Swapping side chains in a minibinder against a fasciclin domain-containing protein

Target, a fasciclin domain-containing protein or one domain of it: MLENNSKIPSRKFIDLIRESGLEKEIRRGIPVTIFLPNSEALSMVPEEEFNTVSREPERLKSLLKYHIIRGEISVRDMTNLLKDRESAKIITVEGTPIIMRQCGKNCIKVNDAKIIGSDMKVLDFNIHVIDRVLVPEKL

Starting binder: RRLRYRLNGRAYASPEALRADGIRIYPYWRRGAWWARLEDEDGDDAATVRITPAEARRLYRLQYAGAPVDFLLPQ

Backbone model:
């Protein structure tokens, strides 16, 4: 069956998070917000680049950590932050920031990725589905 | 200032005092407020306390030294 619902996170990406051991590093009882690519977003990553990163456990873990921020950060929180400013930064679990921007009315981007599904709550996770994989900005 | 950092029946005057006793402290935002979670070294005992935005900013700097944290969340 084809996955044609853009608001569903990629099962493959979720499995990578589980296999990486990150669940043990995320403290229980501390809410986190996770930006999960859907399957279409994951398919946009060139296969060679993804396979290269996947073979290096520390690089893969850093990439996955870049999708996680501490706290329960809703789309409403993001909208409020962006009311009077062009952009806002939040430090990820990876240690470098993601940049939030408005992309029109009722549109929020995190780096180059649009939030296309929002505020799915699972255990201590608040999940936003995004349409691109997040890549750290090295500047 | 009145401190609300308590774990295992002990009260602590500062985040530095918590760290000296092996207690980890994690600030986070949830449902319109800032919180701090305190955990002993083994993770067996934990407490959560509401903190001010100023406390949250201070804790973020201590926790993530080396990079400025841009606190753009509501105060």
């Amino acid at each position: 069956m084809l996955e044609n619902n853009s608001k569903i996170p990629s099962r493959k990406f979720i499995d990578l998070i589980r296999e990486s051991g990150l669940e043990k590093e995320i403290r229980r009882g501390i809410p986190v917000t996770i930006f999960l690519p859907n399957s279409e977003a994951l398919s946009m990553v060139p296969e060679e680049e993804f396979n290269t990163v996947s073979r290096e456990p520390e690089r893969l873990k850093s990439l996955l950590k870049y999708h996680i921020i501490r706290g329960e950060i809703s789309v409403r929180d993001m909208t409020n932050l962006l009311k009077d400013r062009e952009s806002a930064k939040i430090i990820t679990v990876e240690g470098t920031p993601i940049i939030m921007r408005q992309c029109g009315k009722n549109c929020i981007k995190v780096n180059d990725a649009k939030i296309i599904g929002s505020d799915m709550k699972v255990l201590d996770f608040n999940i936003h589905v995004i349409d691109r994989v997040l890549v750290p900005e090295k500047l | 200032r009145r401190l609300r950092y308590r774990l295992n029946g002990r009260a602590y005057a500062s985040p530095e005092a918590l760290r000296a006793d092996g207690i980890r402290i994690y600030p986070y935002w949830r449902r319109g407020a800032w919180w701090a979670r305190l955990e002993d070294e083994d993770g067996d005992d934990a407490a959560t306390v509401r903190i001010t935005p100023a406390e949250a900013r201070r804790l973020y700097r201590l926790q993530y030294a080396g990079a400025p944290v841009d606190f753009l969340l509501p105060q």

All structures and effects on binding described here are computed predictions, and none comes from a laboratory measurement.

1. What happens when the starting binder, the first baseline, takes the swaps Arg31His, Arg37Asn and Tyr60Arg? Arg37, on strand 4, hydrogen-bonds to the backbone of target Arg28 and lies against target Gly29 and Ile30. Loop residue Arg31 only grazes target Glu72, as Tyr60 on helix 2 does target Arg70. Prediction: The mutant is strongly deleterious. The model cannot place it on the target with confidence. Asparagine may be too short to do the work of Arg37, though the swaps cannot be judged separately.

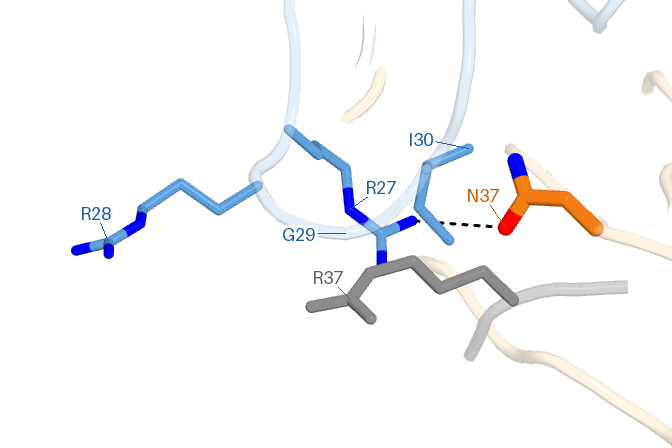
Arg37Asn beside target Arg27, Arg28, Gly29 and Ile30, with the old side chain gray, the new one orange and target residues blue. These views use one predicted model apiece and draw its polar contacts as dashes; only those that persist from model to model count as bonds in the text.

2. How does the binder fare with Arg37Met, Glu39Val and Tyr60Arg? Positions 37 and 60 start with the contacts just described, and Glu39, on strand 4, forms a salt bridge with target Arg27. Prediction: By the model, binding is far less likely, and the baseline stands. No reliable complex emerges. Two hydrophobic side chains on strand 4 may suit its polar partners poorly, but Tyr60Arg, shared with mutant 1, could also be responsible.

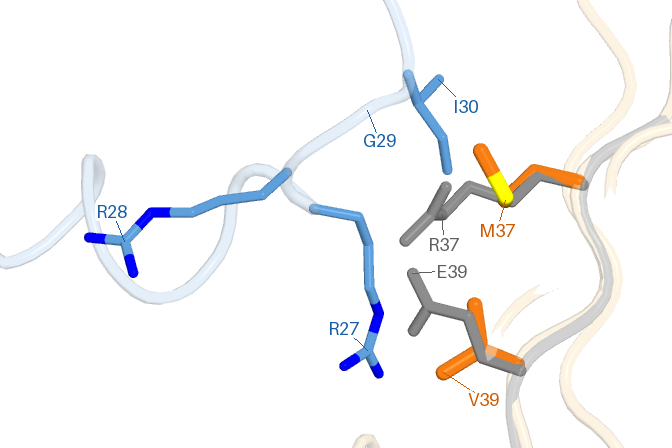
Arg37Met and Glu39Val, laid onto the baseline's pose, near target Arg27, Arg28, Gly29 and Ile30.

3. What does Arg30Ser do on its own? Binder Arg30, on strand 3, rests against target Pro31 and Glu72 and forms a salt bridge with the latter. Prediction: The swap is neutral and is not kept. Serine hydrogen-bonds to target Glu72. Binder Tyr28 gains contact with target Gly71, while binder Asp70 meets target Ala88 and pairs backbones with target Lys89. These gains may offset the lost salt bridge.

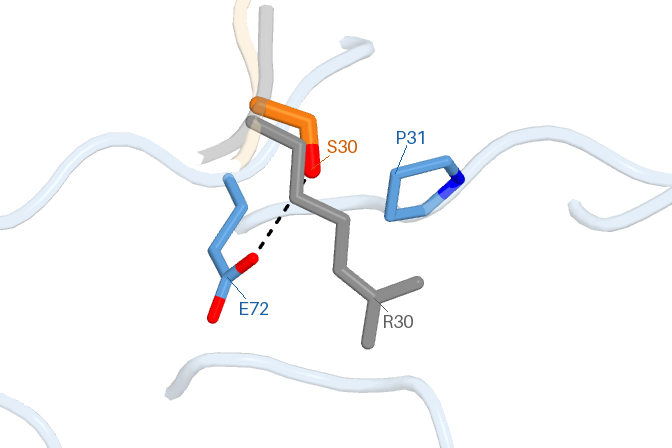
Arg30Ser next to target Pro31 and Glu72.

4. What if Arg30Trp puts a large aromatic ring where the arginine meets target Pro31 and Glu72? Prediction: The model finds binding about as likely as before, so the baseline is unchanged. Tryptophan covers both target residues without a salt bridge, and binder Tyr28 and Tyr64 reach target Gly71 and Gly95, respectively. Since serine is tolerated too, a positive charge at position 30 appears dispensable.

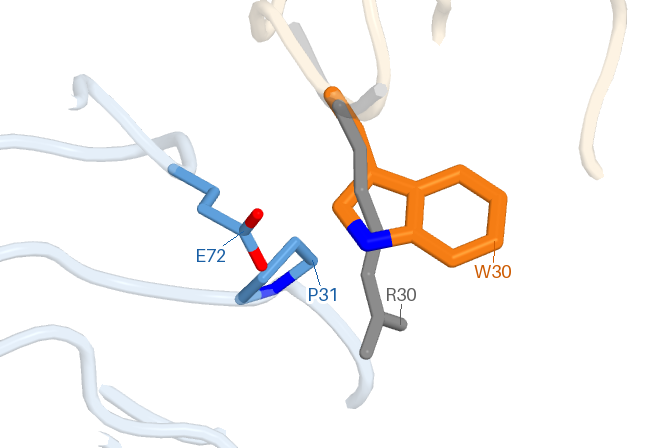
Arg30Trp with target Pro31 and Glu72.

5. What follows from pairing Tyr60Lys with Leu72Glu? Binder Tyr60 skims target Arg70, and Leu72, in the binder's C-terminal loop, nestles against target Leu81, Arg85 and Ala88. Prediction: The pair is strongly deleterious and is dropped. The model finds no convincing way to seat this mutant. A charged carboxylate may be costly beside the nonpolar Leu81 and Ala88 of the target, although a role for Tyr60Lys cannot be excluded.

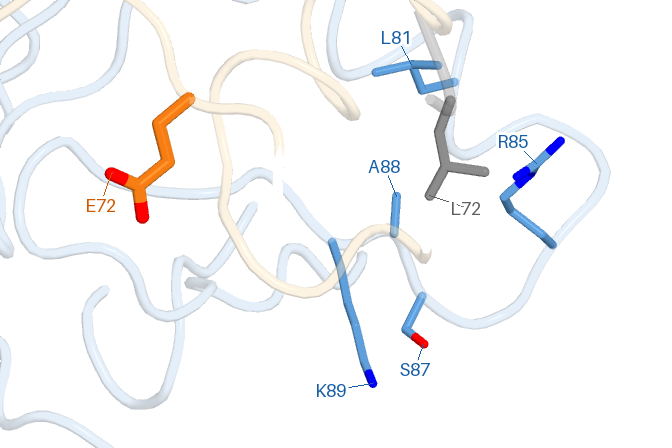
Leu72Glu, overlaid on the baseline's pose, among target Leu81, Arg85, Ala88 and Lys89.

6. How do Arg24Gln, Tyr26Gln and Leu72Thr act together? On binder strand 3, Arg24 sits near the like charge of target Arg27, while Tyr26 hydrogen-bonds to that arginine and touches target Ile30. Binder Leu72 contacts target Leu81, Arg85 and Ala88. Prediction: The combination is beneficial and becomes the baseline. Gln24 has no lasting contact, and Gln26 touches target Ile30 and hydrogen-bonds to target Arg70. Thr72 stays against target Arg85 and Ala88 and bonds to the backbone of target Lys89 through both its own backbone and its hydroxyl. Binder Trp29 also settles against target Asp77, and binder Pro74 against target Leu81. Reduced repulsion and the new hydrogen bonds could each contribute.

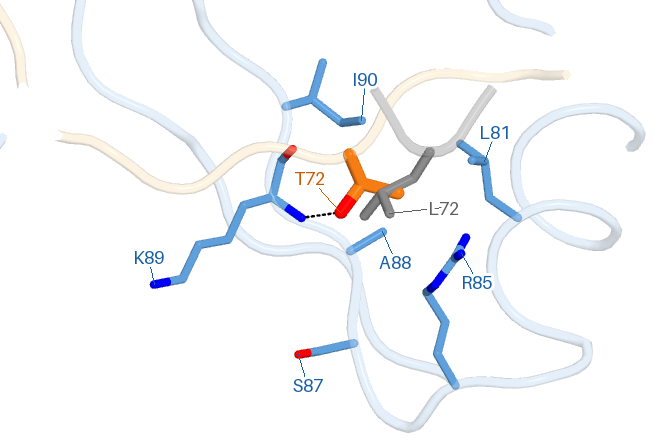
Leu72Thr among target Leu81, Arg85, Ala88, Lys89 and Ile90.

7. What is the effect of adding Glu39Asp and Gln63Glu? In this baseline, binder Glu39 merely brushes target Arg28, and Gln63, on helix 2, has no regular partner. Prediction: This mutant is more likely to bind, by the model, and both swaps carry forward. Asp39 forms a salt bridge with target Arg27, and Glu63 forms one with target Arg70. That arginine gives up its bond to binder Gln26 but engages the binder's Pro27 backbone and Tyr28, while binder Pro68 meets target Pro97. Matching acids to the target's arginines is a plausible reason, with neither swap isolated here.

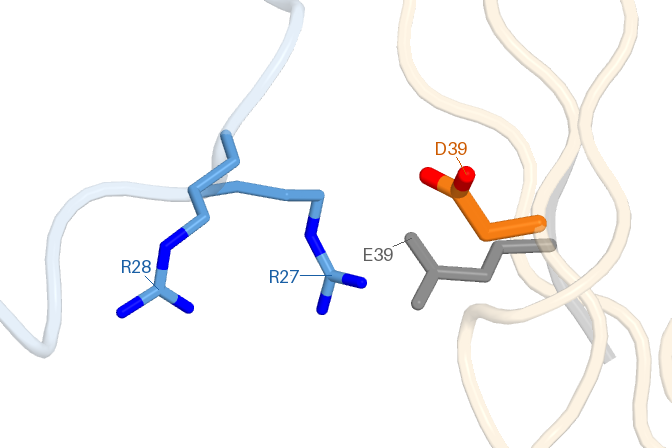
Glu39Asp near target Arg27 and Arg28.

8. Where do Arg37Lys and Pro74Ala lead? Binder Arg37 still bonds to the backbone of target Arg28 and lies along target Gly29 and Ile30. Pro74, near the binder's end, lightly touches target Ile73 and Leu81. Prediction: The effect is strongly deleterious, and neither swap is kept. Lys37 retains the hydrogen bond but leaves target Gly29, and Ala74 makes no steady contact. Binder Pro27, Trp29 and Pro68 lose interactions, while Val69 and Leu73 gain some. Arginine's flat tip or proline's rigidity may matter, but the contacts do not readily explain so large a drop.

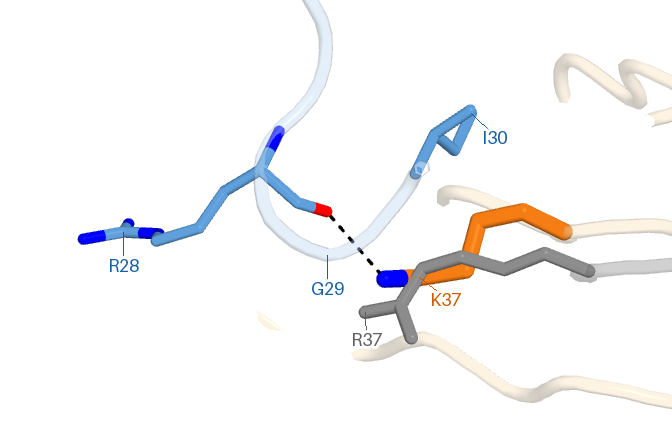
Arg37Lys beside target Arg28, Gly29 and Ile30.

9. What comes of lengthening a side chain by one carbon with Asp70Glu? Asp70, in the binder's C-terminal loop, lies against target Lys89 and forms a salt bridge with it. Prediction: The swap is beneficial and joins the baseline. Glu70 only grazes target Lys89, and binder Val69 gains contact with target Ile91. Binder Tyr64 loses a hydrogen bond to target Arg70, and binder Pro68 parts from target Pro97. The loop may sit more comfortably, but the contacts offer no clear explanation.

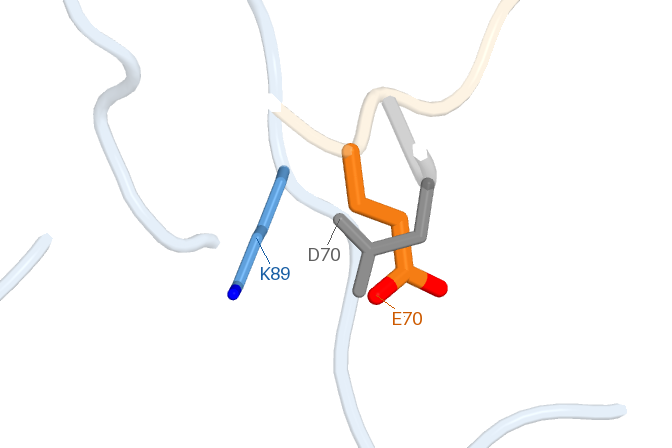
Asp70Glu alongside target Lys89.

10. How does Thr72Val, which trades a hydroxyl for a methyl, compare? Binder Thr72 touches target Arg85 and Ala88 and hydrogen-bonds to the backbone of target Lys89. Prediction: Binding becomes less likely, by the model, so threonine stays. Valine preserves the packing and the backbone pairing, but its side chain cannot form a hydrogen bond. Because the two residues are so close in shape, the hydroxyl is probably what makes the difference.

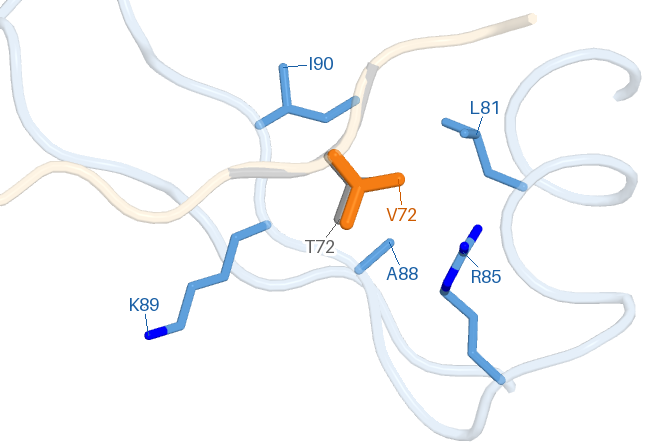
Thr72Val among target Leu81, Arg85, Ala88, Lys89 and Ile90.

11. What does Gln24Trp change? Gln24, on binder strand 3, has no consistent contact with the target. Prediction: The swap is deleterious, and the baseline keeps glutamine. Tryptophan makes only glancing contact with target Arg27. A large ring with little to cover may be a liability, though no lost contact accounts for the result.

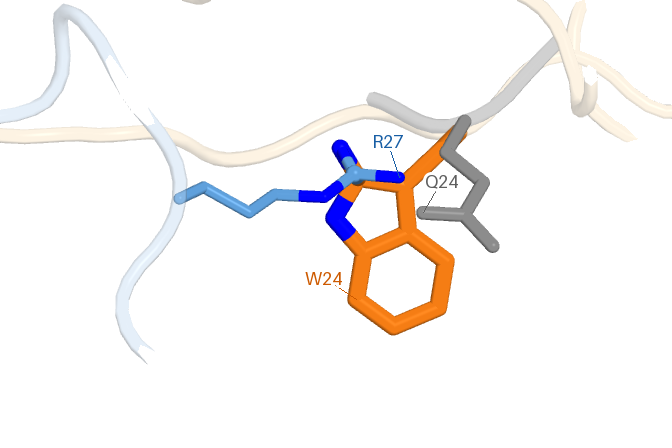
Gln24Trp near target Arg27.

12. What happens with Arg37Thr, Glu63Phe and Glu70Met? Binder Arg37 runs along target Arg28, Gly29 and Ile30, bonding to the backbone there. Binder Glu63 pairs with target Arg70, and Glu70 brushes target Lys89. Prediction: The model makes this mutant far less likely to bind, and it is set aside. Its position on the target is uncertain. Threonine probably lacks arginine's reach and phenylalanine cannot form a salt bridge, so separate anchors may be lost at once.

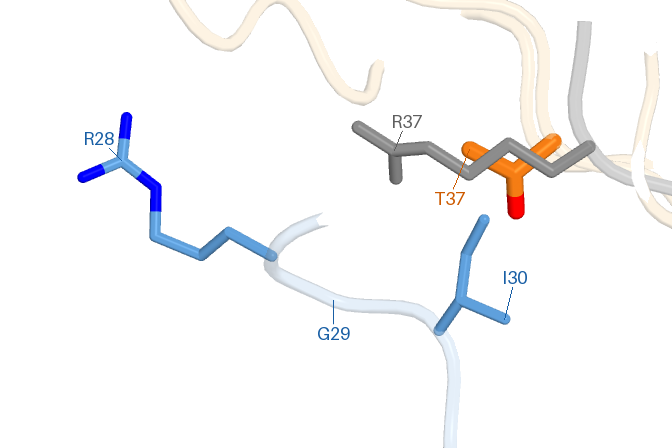
Arg37Thr next to target Arg28, Gly29 and Ile30.

13. What if the same positions take Arg37His, Glu63Ala and Glu70Thr? The old residues again meet the target's Arg28 to Ile30 loop, its Arg70 and, faintly, its Lys89. Prediction: These swaps are deleterious, leaving the baseline in place. His37 keeps the hydrogen bond to the backbone of target Arg28 and still touches target Gly29 and Ile30, while Thr70 skims target Lys89. Target Arg70 loses both its salt bridge and its contact with binder Tyr28, which may explain the decline.

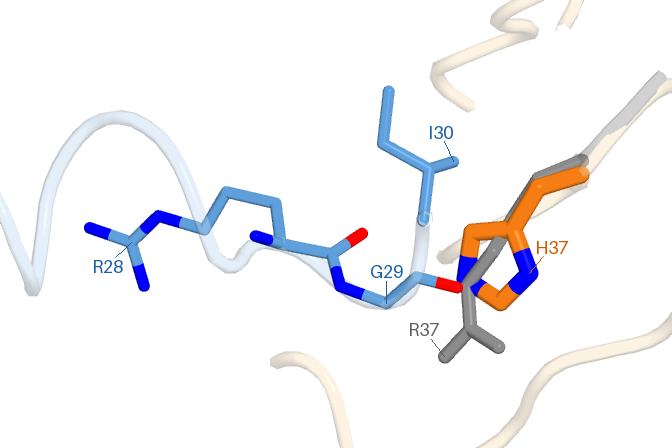
Arg37His with target Arg28, Gly29 and Ile30.

14. How does the binder respond to Pro27Lys? Pro27, on strand 3, makes only slight contact with target Arg70. Prediction: This single swap is strongly deleterious, and proline remains. Lysine hardly touches target Arg70 either, but that arginine loses its salt bridge with binder Glu63 and hydrogen-bonds to binder Gln26 instead. The added positive charge may disturb the pairing, or proline may be needed to shape the strand.

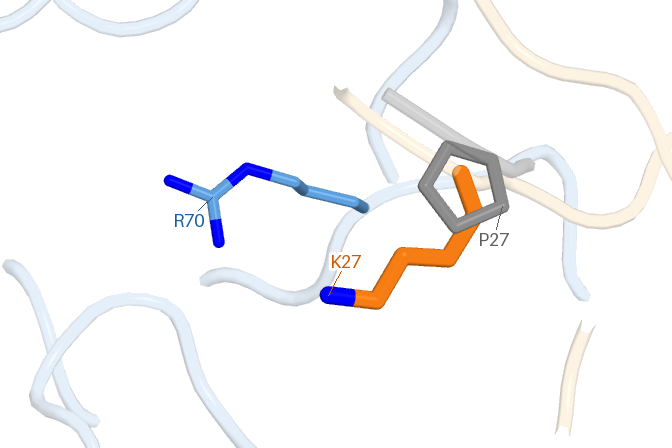
Pro27Lys beside target Arg70.

15. What does restoring the starting residue with Asp39Glu do? In the current baseline, Asp39 on binder strand 4 no longer has a steady target partner. Prediction: The swap is neutral, and aspartate is retained. Glu39 just reaches target Arg28, and binder Pro74 loses contact with target Leu81. The choice of acid seems unimportant here, which suggests, without proving, that Gln63Glu matters more in mutant 7.

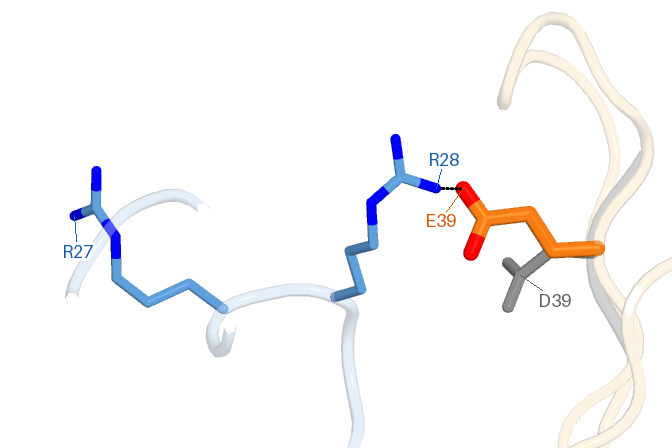
Asp39Glu near target Arg27 and Arg28.

16. What results from Gln26Gly, Arg30Leu and Glu70Arg? Binder Gln26 touches target Ile30, Arg30 lies on target Pro31 and pairs with target Glu72, and Glu70 grazes target Lys89. Prediction: Binding is far less likely, by the model, and the baseline holds. No dependable arrangement of the two proteins is found. Position 30 tolerates serine and tryptophan, so suspicion falls more on glycine loosening strand 3 or on the new arginine repelling target Lys89.

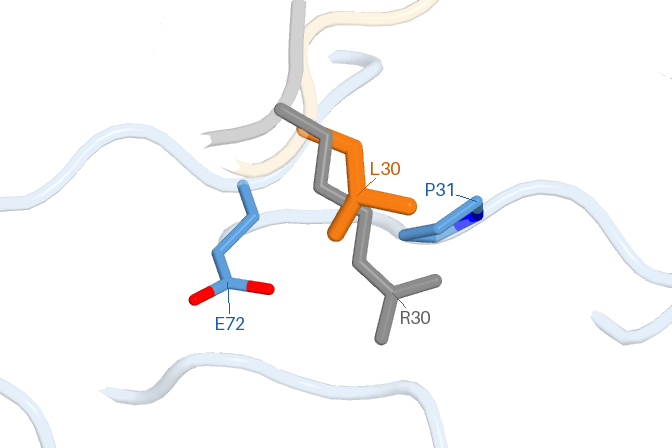
Arg30Leu alongside target Pro31 and Glu72.

17. How do Arg37Tyr, Glu63Ser and Pro74Trp play out? Binder Arg37 holds the target's Arg28 to Ile30 loop, Glu63 bridges to target Arg70, and Pro74 rests on target Leu81. Prediction: The mutant is strongly deleterious and is not adopted. The binder shifts on the target. Tyr37 touches target Gly29 and Ile30 without the hydrogen bond, and Ser63 and Trp74 find no steady partners. Binder Tyr28, Tyr64 and Thr72 come away from target Arg70, Ile91 and Ala88, respectively. Lost polar anchors or added bulk could drive the shift.

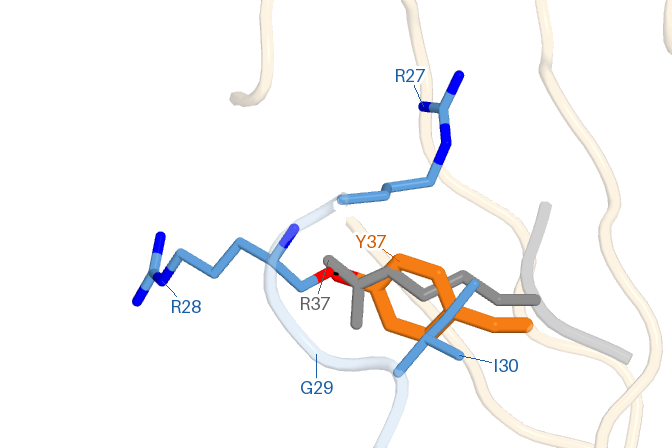
Arg37Tyr beside target Arg27, Arg28, Gly29 and Ile30.

The best design overall is mutant 9, which carries Arg24Gln, Tyr26Gln, Glu39Asp, Gln63Glu, Asp70Glu and Leu72Thr. By the model, it is far more likely to bind than the starting binder, and its interface is predicted with confidence.

Final binder: RRLRYRLNGRAYASPEALRADGIQIQPYWRRGAWWARLDDEDGDDAATVRITPAEARRLYRLEYAGAPVEFTLPQ

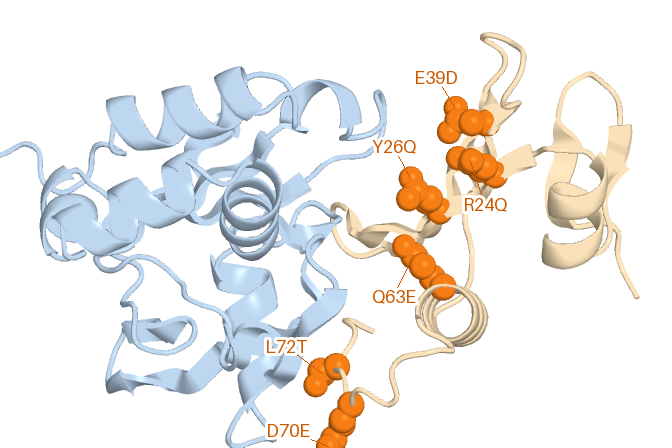
The whole final complex, with the target pale blue, the binder pale orange and side chains that differ from the start as orange spheres.

The predictions favor a binder whose strand 3 pairs with the target backbone, through binder Trp29 and target Glu72. Aromatic side chains fill out this region, though neither is varied here: Trp29 lies on target Ile73 and Asp77, and Tyr28 on target Ile30, Pro31 and Arg70. Nearby, the model prefers glutamate at binder position 63 to meet target Arg70, and proline over lysine at 27. Arginine at 37 seems to suit the target's Arg28 to Ile30 loop, as every mutant replacing it fares worse, although each also carries other swaps.

In the binder's C-terminal loop, the predictions favor threonine at 72, whose hydroxyl reaches the backbone of target Lys89, and glutamate over aspartate at 70. Binder Tyr64, Val69 and Phe71 supply a nonpolar surface around target Ile91, and binder Pro74 covers target Leu81.

Binder position 30 accepts quite different side chains, and 39 accepts either acid. The predictions argue against tryptophan at 24 and against losing the hydroxyl at 72. More tentatively, they discourage a carboxylate at 72, an uncharged residue at 63, and positive charges placed near target Arg27, Arg70 or Lys89.